The site on this GIY-YIG domain-containing protein posed a mixed chemical problem. Nonpolar side chains from a helix, a strand and a loop near the C-terminus lay alongside a charged glutamate and backbone groups available for hydrogen bonding. A binder had to cover the greasy surface without leaving the polar groups cut off from both water and partners.

Target sequence: MKGSYVLIIEMDREMEIEVGRLGPIIFKKGYYLYVGSAMNGLEARISRHLSKDKKMRWHVDYILGIGKIVDIYIKPHERVECLIAEKLSRIFDSIPKFGSSDCKCRSHLFYSRNLKQAKDTLSSLGLMRGMFLNR

Starting nanobody (VHH): QVQLVESGGRLVQTGGSLRLSCAASGDTVSNLNIGWFRQAPGKEREFVAAILARIGFVYYADSVAGRFTISRDNAKNTVALQMNSLKPEDTAIYYCAAIRSDDSSSGYDYWGQGTQVTVSS

Backbone model:
Amino acid sequence: MKGSYVLIIEMDREMEIEVGRLGPIIFKKGYYLYVGSAMNGLEARISRHLSKDKKMRWHVDYILGIGKIVDIYIKPHERVECLIAEKLSRIFDSIPKFGSSDCKCRSHLFYSRNLKQAKDTLSSLGLMRGMFLNR
Amino acid sequence: QVQLVESGGRLVQTGGSLRLSCAASGDTVSNLNIGWFRQAPGKEREFVAAILARIGFVYYADSVAGRFTISRDNAKNTVALQMNSLKPEDTAIYYCAAIRSDDSSSGYDYWGQGTQVTVSS
């Protein structure tokens, strides 16, 4: 199945980490919203993000090494990651150039101090909350 | 061919609970992406919930999240929809739909006949 998605990633403390060619980035305690698309398989892509045993390929792999995915939102069948990112940029602070090297968006990673606001915003954009059964 | 049969639809009171079942034949539910849809009178069919085949990833429409739970029973070859805290706006014909998990197309190829759920005030 194809589609777009947002990961909510919890940081339980502030950390500075080296994010590939972006260099050092300070990640604050709170919630990060990562926007992506999986036009080759949504299930496989999200499963990869949850895996601990993977090669570092994307900017998101670095924050997933220190943060925890606490929620997953999806938009099945639609390639709308840039539209989602544009709308999130009007509400949340972003990490510049994160996950957006091949598109017009300034960033695909956003910060929220408030989990409820993050969830309510994603629902207002028509995204559907997901989870894994019996992992 | 995959065939789907829904069951369990009935009349319930507001605040009540109901469990729908989708029995699959022609393939195993572990090879199928299975979704629940509903259609109220005079409205378009809308997505309710789905389960993706291989790793059991589930997702829900916002209007039912937290109230409805989708589950899979591989031994019975069924997918179930547990519906709690029912509201009059949940009144609809509920359809089970499936597509093979290795199919890259959008949408669903196989559809059940539907089961009526009515939630009274």
């Amino acid at each position: 199945m194809k589609g777009s998605y947002v990961l909510i990633i919890e940081m339980d403390r502030e950390m500075e980490i080296e994010v590939g060619r972006l260099g050092p980035i300070i990640f604050k305690k709170g919630y990060y919203l990562y926007v992506g698309s999986a036009m080759n398989g949504l299930e496989a892509r999200i499963s990869r993000h949850l895996s601990k045993d993977k090669k570092m390929r994307w900017h998101v792999d670095y924050i997933l090494g220190i943060g925890k995915i606490v929620d997953i939102y999806i938009k099945p069948h639609e390639r709308v990651e840039c539209l989602i990112a544009e709308k999130l940029s009007r509400i949340f602070d972003s990490i510049p150039k994160f996950g957006s090297s091949d598109c017009k968006c300034r960033s695909h990673l956003f910060y929220s101090r408030n989990l409820k606001q993050a969830k309510d915003t994603l629902s207002s954009l028509g995204l559907m909350r997901g989870m894994f059964l019996n992992r | 061919q995959v065939q789907l049969v829904e069951s369990g639809g009935r009349l319930v009171q507001t605040g009540g609970s109901l469990r729908l079942s989708c029995a699959a034949s022609g393939d195993t539910v572990s090879n199928l992406n299975i979704g629940w849809f509903r259609q109220a009178p005079g409205k378009e069919r809308e997505f309710v919930a789905a389960i993706l085949a291989r790793i059991g990833f589930v997702y829900y429409a916002d209007s039912v999240a937290g109230r409805f739970t989708i589950s899979r029973d591989n031994a019975k070859n069924t997918v179930a929809l547990q519906m709690n805290s029912l509201k009059p706006e949940d009144t609809a014909i509920y359809y089970c739909a499936a597509i093979r998990s290795d199919d890259s197309s959008s949408g669903y190829d196989y559809w059940g006949q539907g089961t009526q759920v009515t939630v009274s005030s």

Residues are numbered sequentially along each chain, not by an antibody scheme. Nothing was measured: every structure and every effect on binding described here was computed.

In the starting model, CDR2 supplied most of the interface. Its Ile55, Phe57 and Tyr59 lay against the target, while Gly56 and Val58 made backbone-to-backbone hydrogen bonds with target Leu133 and Met131, respectively. Each mutant was built on and compared with the reference, meaning the best design up to that point.

S104I, in CDR3, scored above the starting design and became the reference. The serine had only grazed target Lys2, whereas the isoleucine brushed Met1, Lys2, Met39, Asn40 and Gly41. Binder Ile55 also gained contact with target Ile46. The larger nonpolar side chain may have covered loop surface beyond the reach of serine, although its contacts were all light.

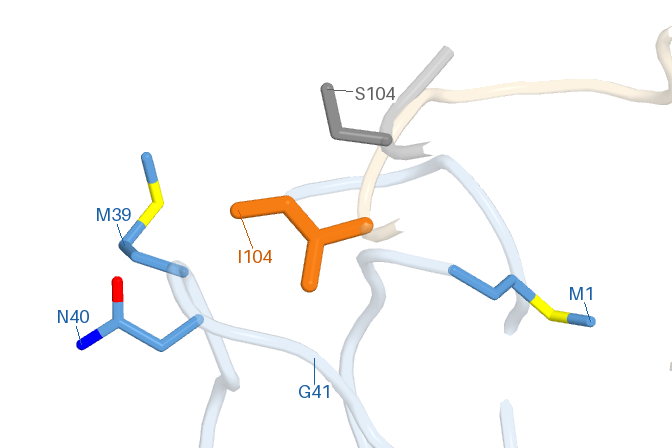
S104I is shown with the old side chain in gray, the new one in orange, and target Met1, Met39, Asn40 and Gly41 in blue. Here and below, any dashes link polar atoms that lie close in one sampled model; the description keeps to bonds found in a majority of the models.

F57H, in CDR2, scored far below the reference and was dropped. The phenyl ring had rested against target Ile72, Ile74, Gly130, Met131 and Phe132, a largely hydrophobic patch between the strand and the C-terminal loop. The mutant could not be placed reliably on the target. Histidine is also a flat ring, but its nitrogens need hydrogen-bond partners, which this patch probably did not offer.

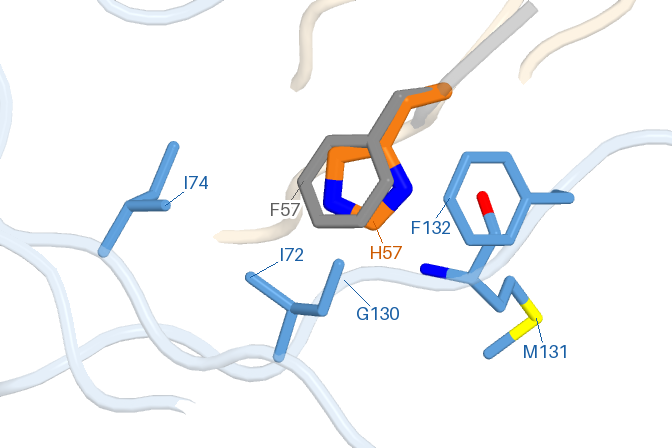
F57H is overlaid on the earlier design's pose, with target Ile72, Ile74, Gly130, Met131 and Phe132.

F57L was predicted to be advantageous and joined S104I in the reference. Leucine kept the contacts with target Ile74, Gly130, Met131 and Phe132, though not Ile72 in this model. Nearby, binder Tyr59 picked up target Met1, and binder Tyr60 picked up target Met131. An aromatic ring was evidently unnecessary, and a somewhat smaller hydrocarbon may have let neighboring residues settle closer.

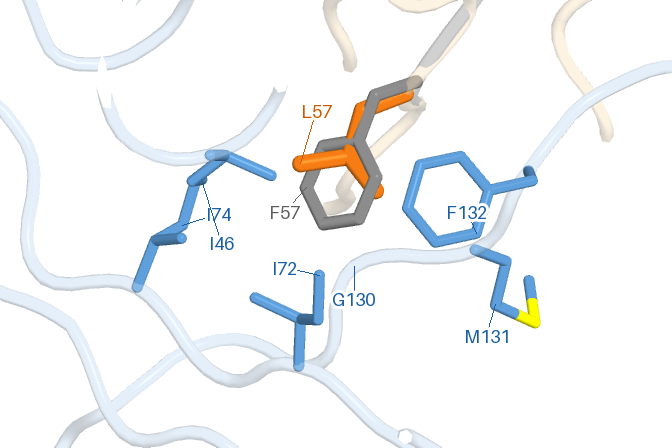
F57L is shown among target Ile46, Ile72, Ile74, Gly130, Met131 and Phe132.

I99T, in CDR3, scored below the reference, so the isoleucine stayed. Neither side chain touched the target consistently, and binder Ser106 even gained a backbone hydrogen bond to target His77. The contacts did not explain the decline. One possibility is that Ile99 helped support the shape of its own loop.

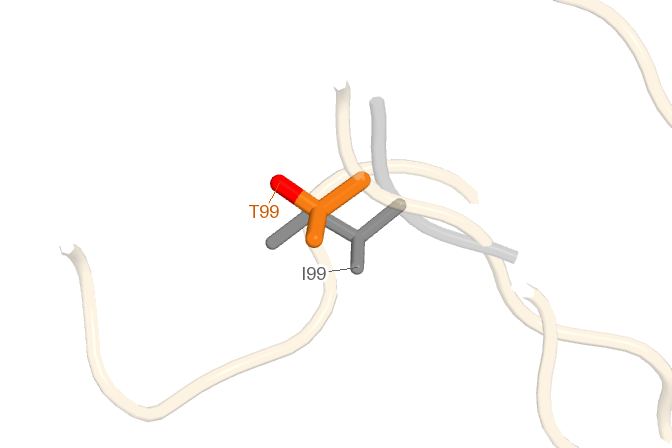
I99T is shown with no target residue near enough to be drawn.

L57V was predicted to be severely damaging and was discarded. Valine still met target Gly130 and Phe132 but lost Ile74 and Met131, and binder Tyr59 came away from target Met1. Valine is a carbon shorter than leucine and branches closer to the backbone. Being nonpolar was apparently insufficient without the length to span the patch.

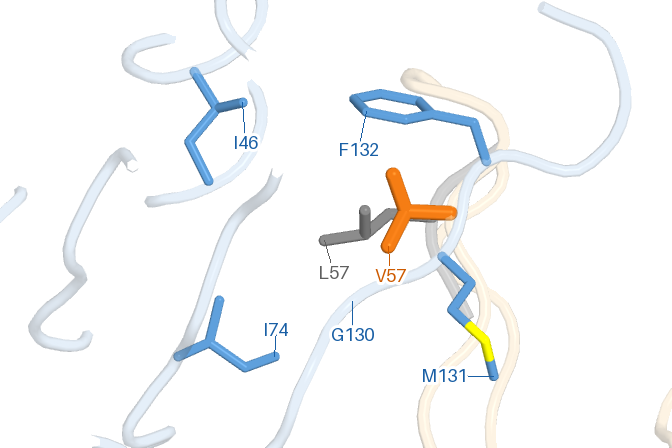
L57V is shown with target Ile46, Ile74, Gly130, Met131 and Phe132.

L57T scored far below the reference, which kept its leucine. The packing against target Ile74, Gly130, Met131 and Phe132 gave way to a model too uncertain to interpret. Threonine has roughly the shape of valine with a hydroxyl replacing a methyl, so it probably combined short reach with the cost of burying a polar group.

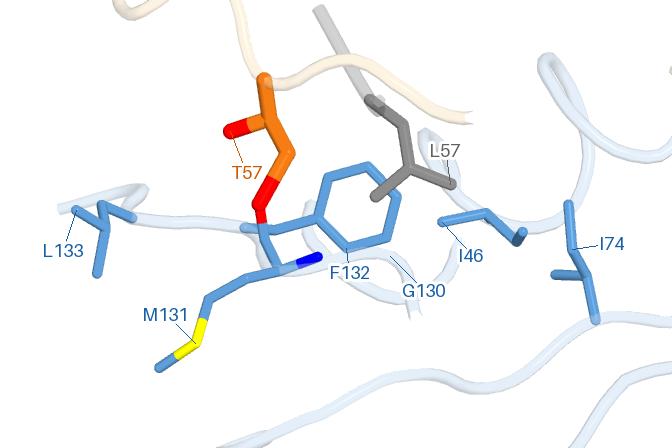
L57T appears beside target Ile46, Ile74, Gly130, Met131, Phe132 and Leu133.

I55P, in CDR2, was predicted to be highly damaging and was not retained. Ile55 had lain along the target helix, against Glu43, Ile46 and Ser47, and no dependable arrangement emerged with proline. Proline restricts the backbone, removes its amide hydrogen and projects less far than isoleucine. Any of these could have spoiled the fit to the helix.

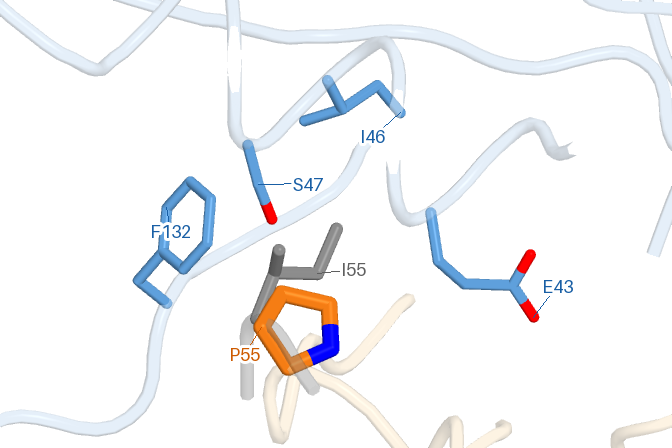
I55P is shown with target Glu43, Ile46, Ser47 and Phe132.

The CDR2 mutant Y59Q scored far below the reference and was set aside. The tyrosine had covered target Met1, Ile74, Pro76 and Met128, while the glutamine mutant had no well-defined position on the target. Those nonpolar side chains plausibly suited a broad ring much better than a flexible, polar amide.

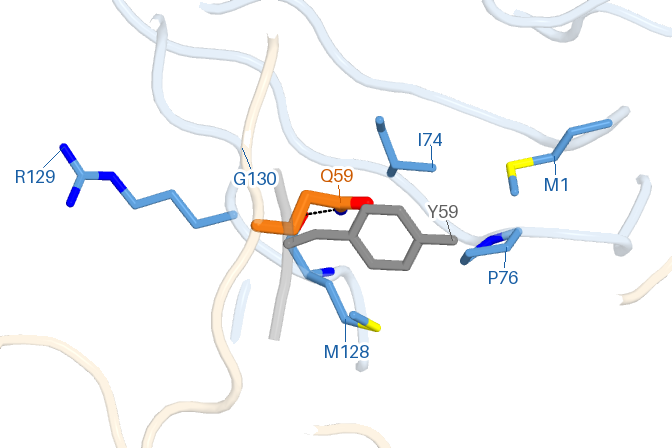
Y59Q is shown with target Met1, Ile74, Pro76, Met128, Arg129 and Gly130.

I55T was predicted to be strongly damaging, leaving the reference unchanged. Threonine remained against target Ser47 and formed a backbone hydrogen bond to Glu43, but the packing of isoleucine against Glu43 and Ile46 was gone. Both residues branch at the beta carbon, so the comparison suggested that nonpolar bulk mattered here and that the hydrogen bond could not make up for it.

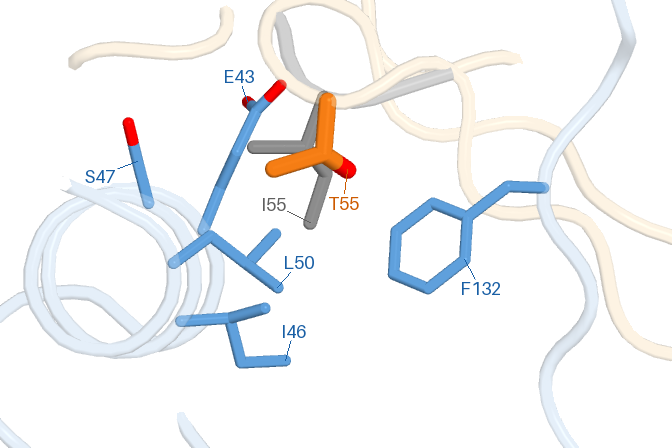
I55T appears with target Glu43, Ile46, Ser47, Leu50 and Phe132.

N33M, in CDR1, scored far below the reference and was rejected. Asn33 had been hydrogen bonded to target Glu43, and with methionine the complex could not be modelled with confidence. An asparagine side chain can donate a hydrogen bond to a carboxylate, which a methionine side chain cannot. The mutation may therefore have deprived a partly covered charge of its partner while adding bulk beside it.

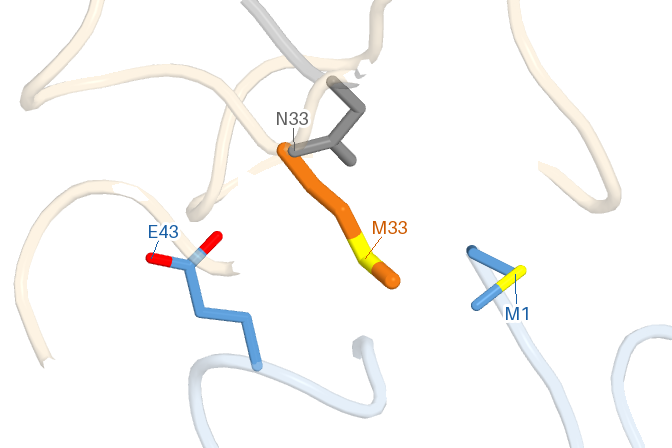
N33M is shown next to target Met1 and Glu43.

I55E scored far below the reference, and Ile55 was kept. No trustworthy pose was available to set against the isoleucine's contacts with target Glu43, Ile46 and Ser47. In the same location, glutamate would have brought a negative charge close to both the acidic Glu43 and the nonpolar Ile46, probably an unfavorable setting on both counts.

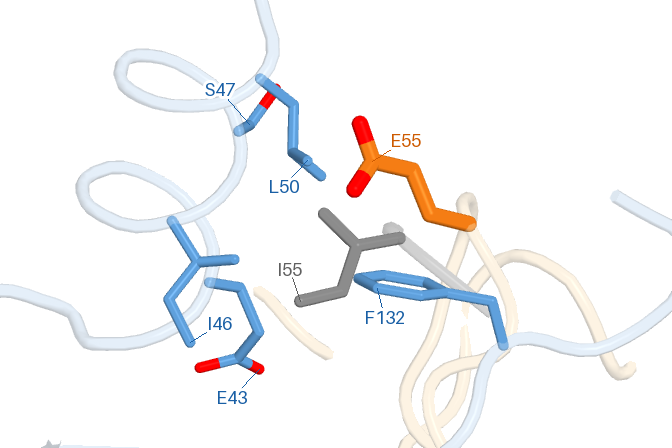
I55E is overlaid on the earlier design's pose, with target Glu43, Ile46, Ser47, Leu50 and Phe132.

G56L, in CDR2, was predicted to be advantageous and was carried forward with S104I/F57L. The backbone-to-backbone hydrogen bond with target Leu133 persisted, the new side chain made no packing contact of its own, and binder Ile51 lost its contact with Leu133. The gain thus had no clear source in the contacts. Leucine allows fewer backbone conformations than glycine and might have steadied the loop in its bound shape.

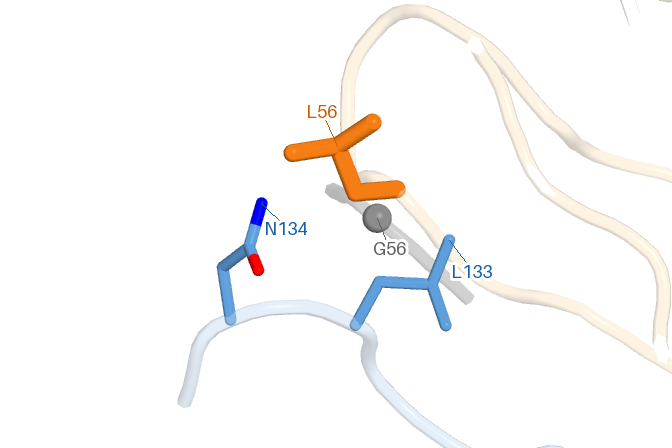
G56L is shown beside target Leu133 and Asn134.

Y59M scored far below the new reference and was not adopted. At this stage the tyrosine touched target Ile74, Pro76 and Met128. Methionine kept Ile74 and Met128 and reached Met1, but lost Pro76, while binder Ile104 lost contact with target Lys2. Aromatic rings often stack well on proline. Taken with Y59Q, this suggested that a flexible chain, polar or not, was a poor substitute for the ring, although the role of the tyrosine hydroxyl was not tested separately.

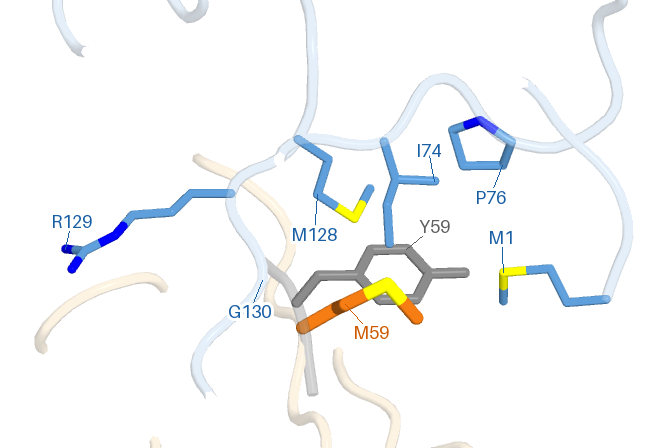
Y59M appears among target Met1, Ile74, Pro76, Met128, Arg129 and Gly130.

L57H was predicted to be very damaging, and the reference stood. Leucine had been seated against target Ile74, Gly130, Met131 and Phe132, whereas the histidine mutant found no convincing placement. Histidine had now fared badly in place of both phenylalanine and leucine. Since it is comparable to them in size, polarity was the likelier cause.

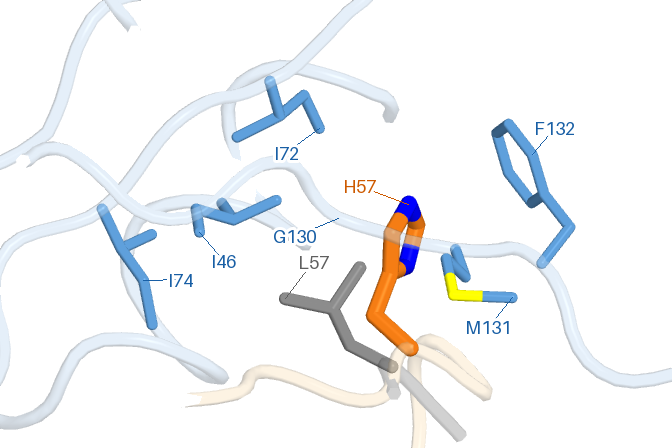
L57H is shown with target Ile46, Ile72, Ile74, Gly130, Met131 and Phe132.

S101K, in CDR3, scored above the reference and replaced it. Like the serine, the lysine made only glancing contact with target Glu43, and no salt bridge appeared. The neighboring binder residue Asp102 gained a backbone hydrogen bond to Glu43, which also brought their negative charges close together. Lysine may have eased that repulsion or shifted the loop, so its benefit was possibly indirect.

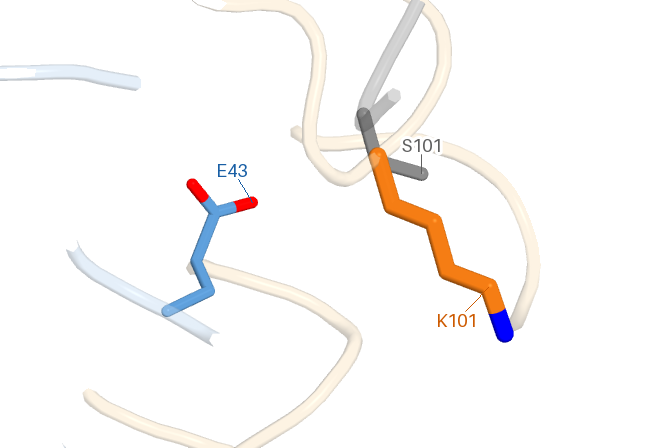
S101K is shown with target Glu43.

The best design overall was G56L/F57L/S101K/S104I, which scored far above the starting nanobody and had a confidently predicted interface.

Final sequence: QVQLVESGGRLVQTGGSLRLSCAASGDTVSNLNIGWFRQAPGKEREFVAAILARILLVYYADSVAGRFTISRDNAKNTVALQMNSLKPEDTAIYYCAAIRKDDISSGYDYWGQGTQVTVSS

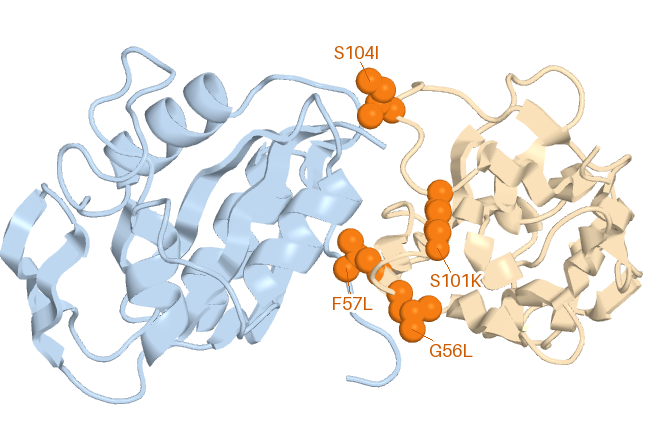
The whole final complex is shown with the target in pale blue, the binder in pale orange and the side chains of G56L/F57L/S101K/S104I as orange spheres.

In the final model, binder Leu57 reached target Ile72 as well as the rest of its patch, and framework Phe47 lay against target Met128. In CDR3, Asp103 made a backbone-to-backbone hydrogen bond with target Met1, Ile104 rested on target Asn40, and Ser106 both touched and hydrogen bonded to target His77.

For this target, the predictions favored a closely fitted, largely nonpolar CDR2, with positions 55, 57 and 59 carrying the interface. They preferred isoleucine at 55 against the helix, leucine over phenylalanine at 57 in the hydrophobic patch, and tyrosine at 59 across target Ile74, Pro76 and Met128. Between these, the backbone at 56 and 58 paired with target Leu133 and Met131, with leucine favored over glycine at 56. Around this core, they favored the hydrogen-bonding asparagine at 33 and a lysine at 101, both near target Glu43, along with isoleucine at 99 and 104. The changes to avoid, as modelled, were polar or short side chains at 57, proline or a polar or acidic residue at 55, flexible replacements for the ring at 59, and a nonpolar replacement for the asparagine at 33.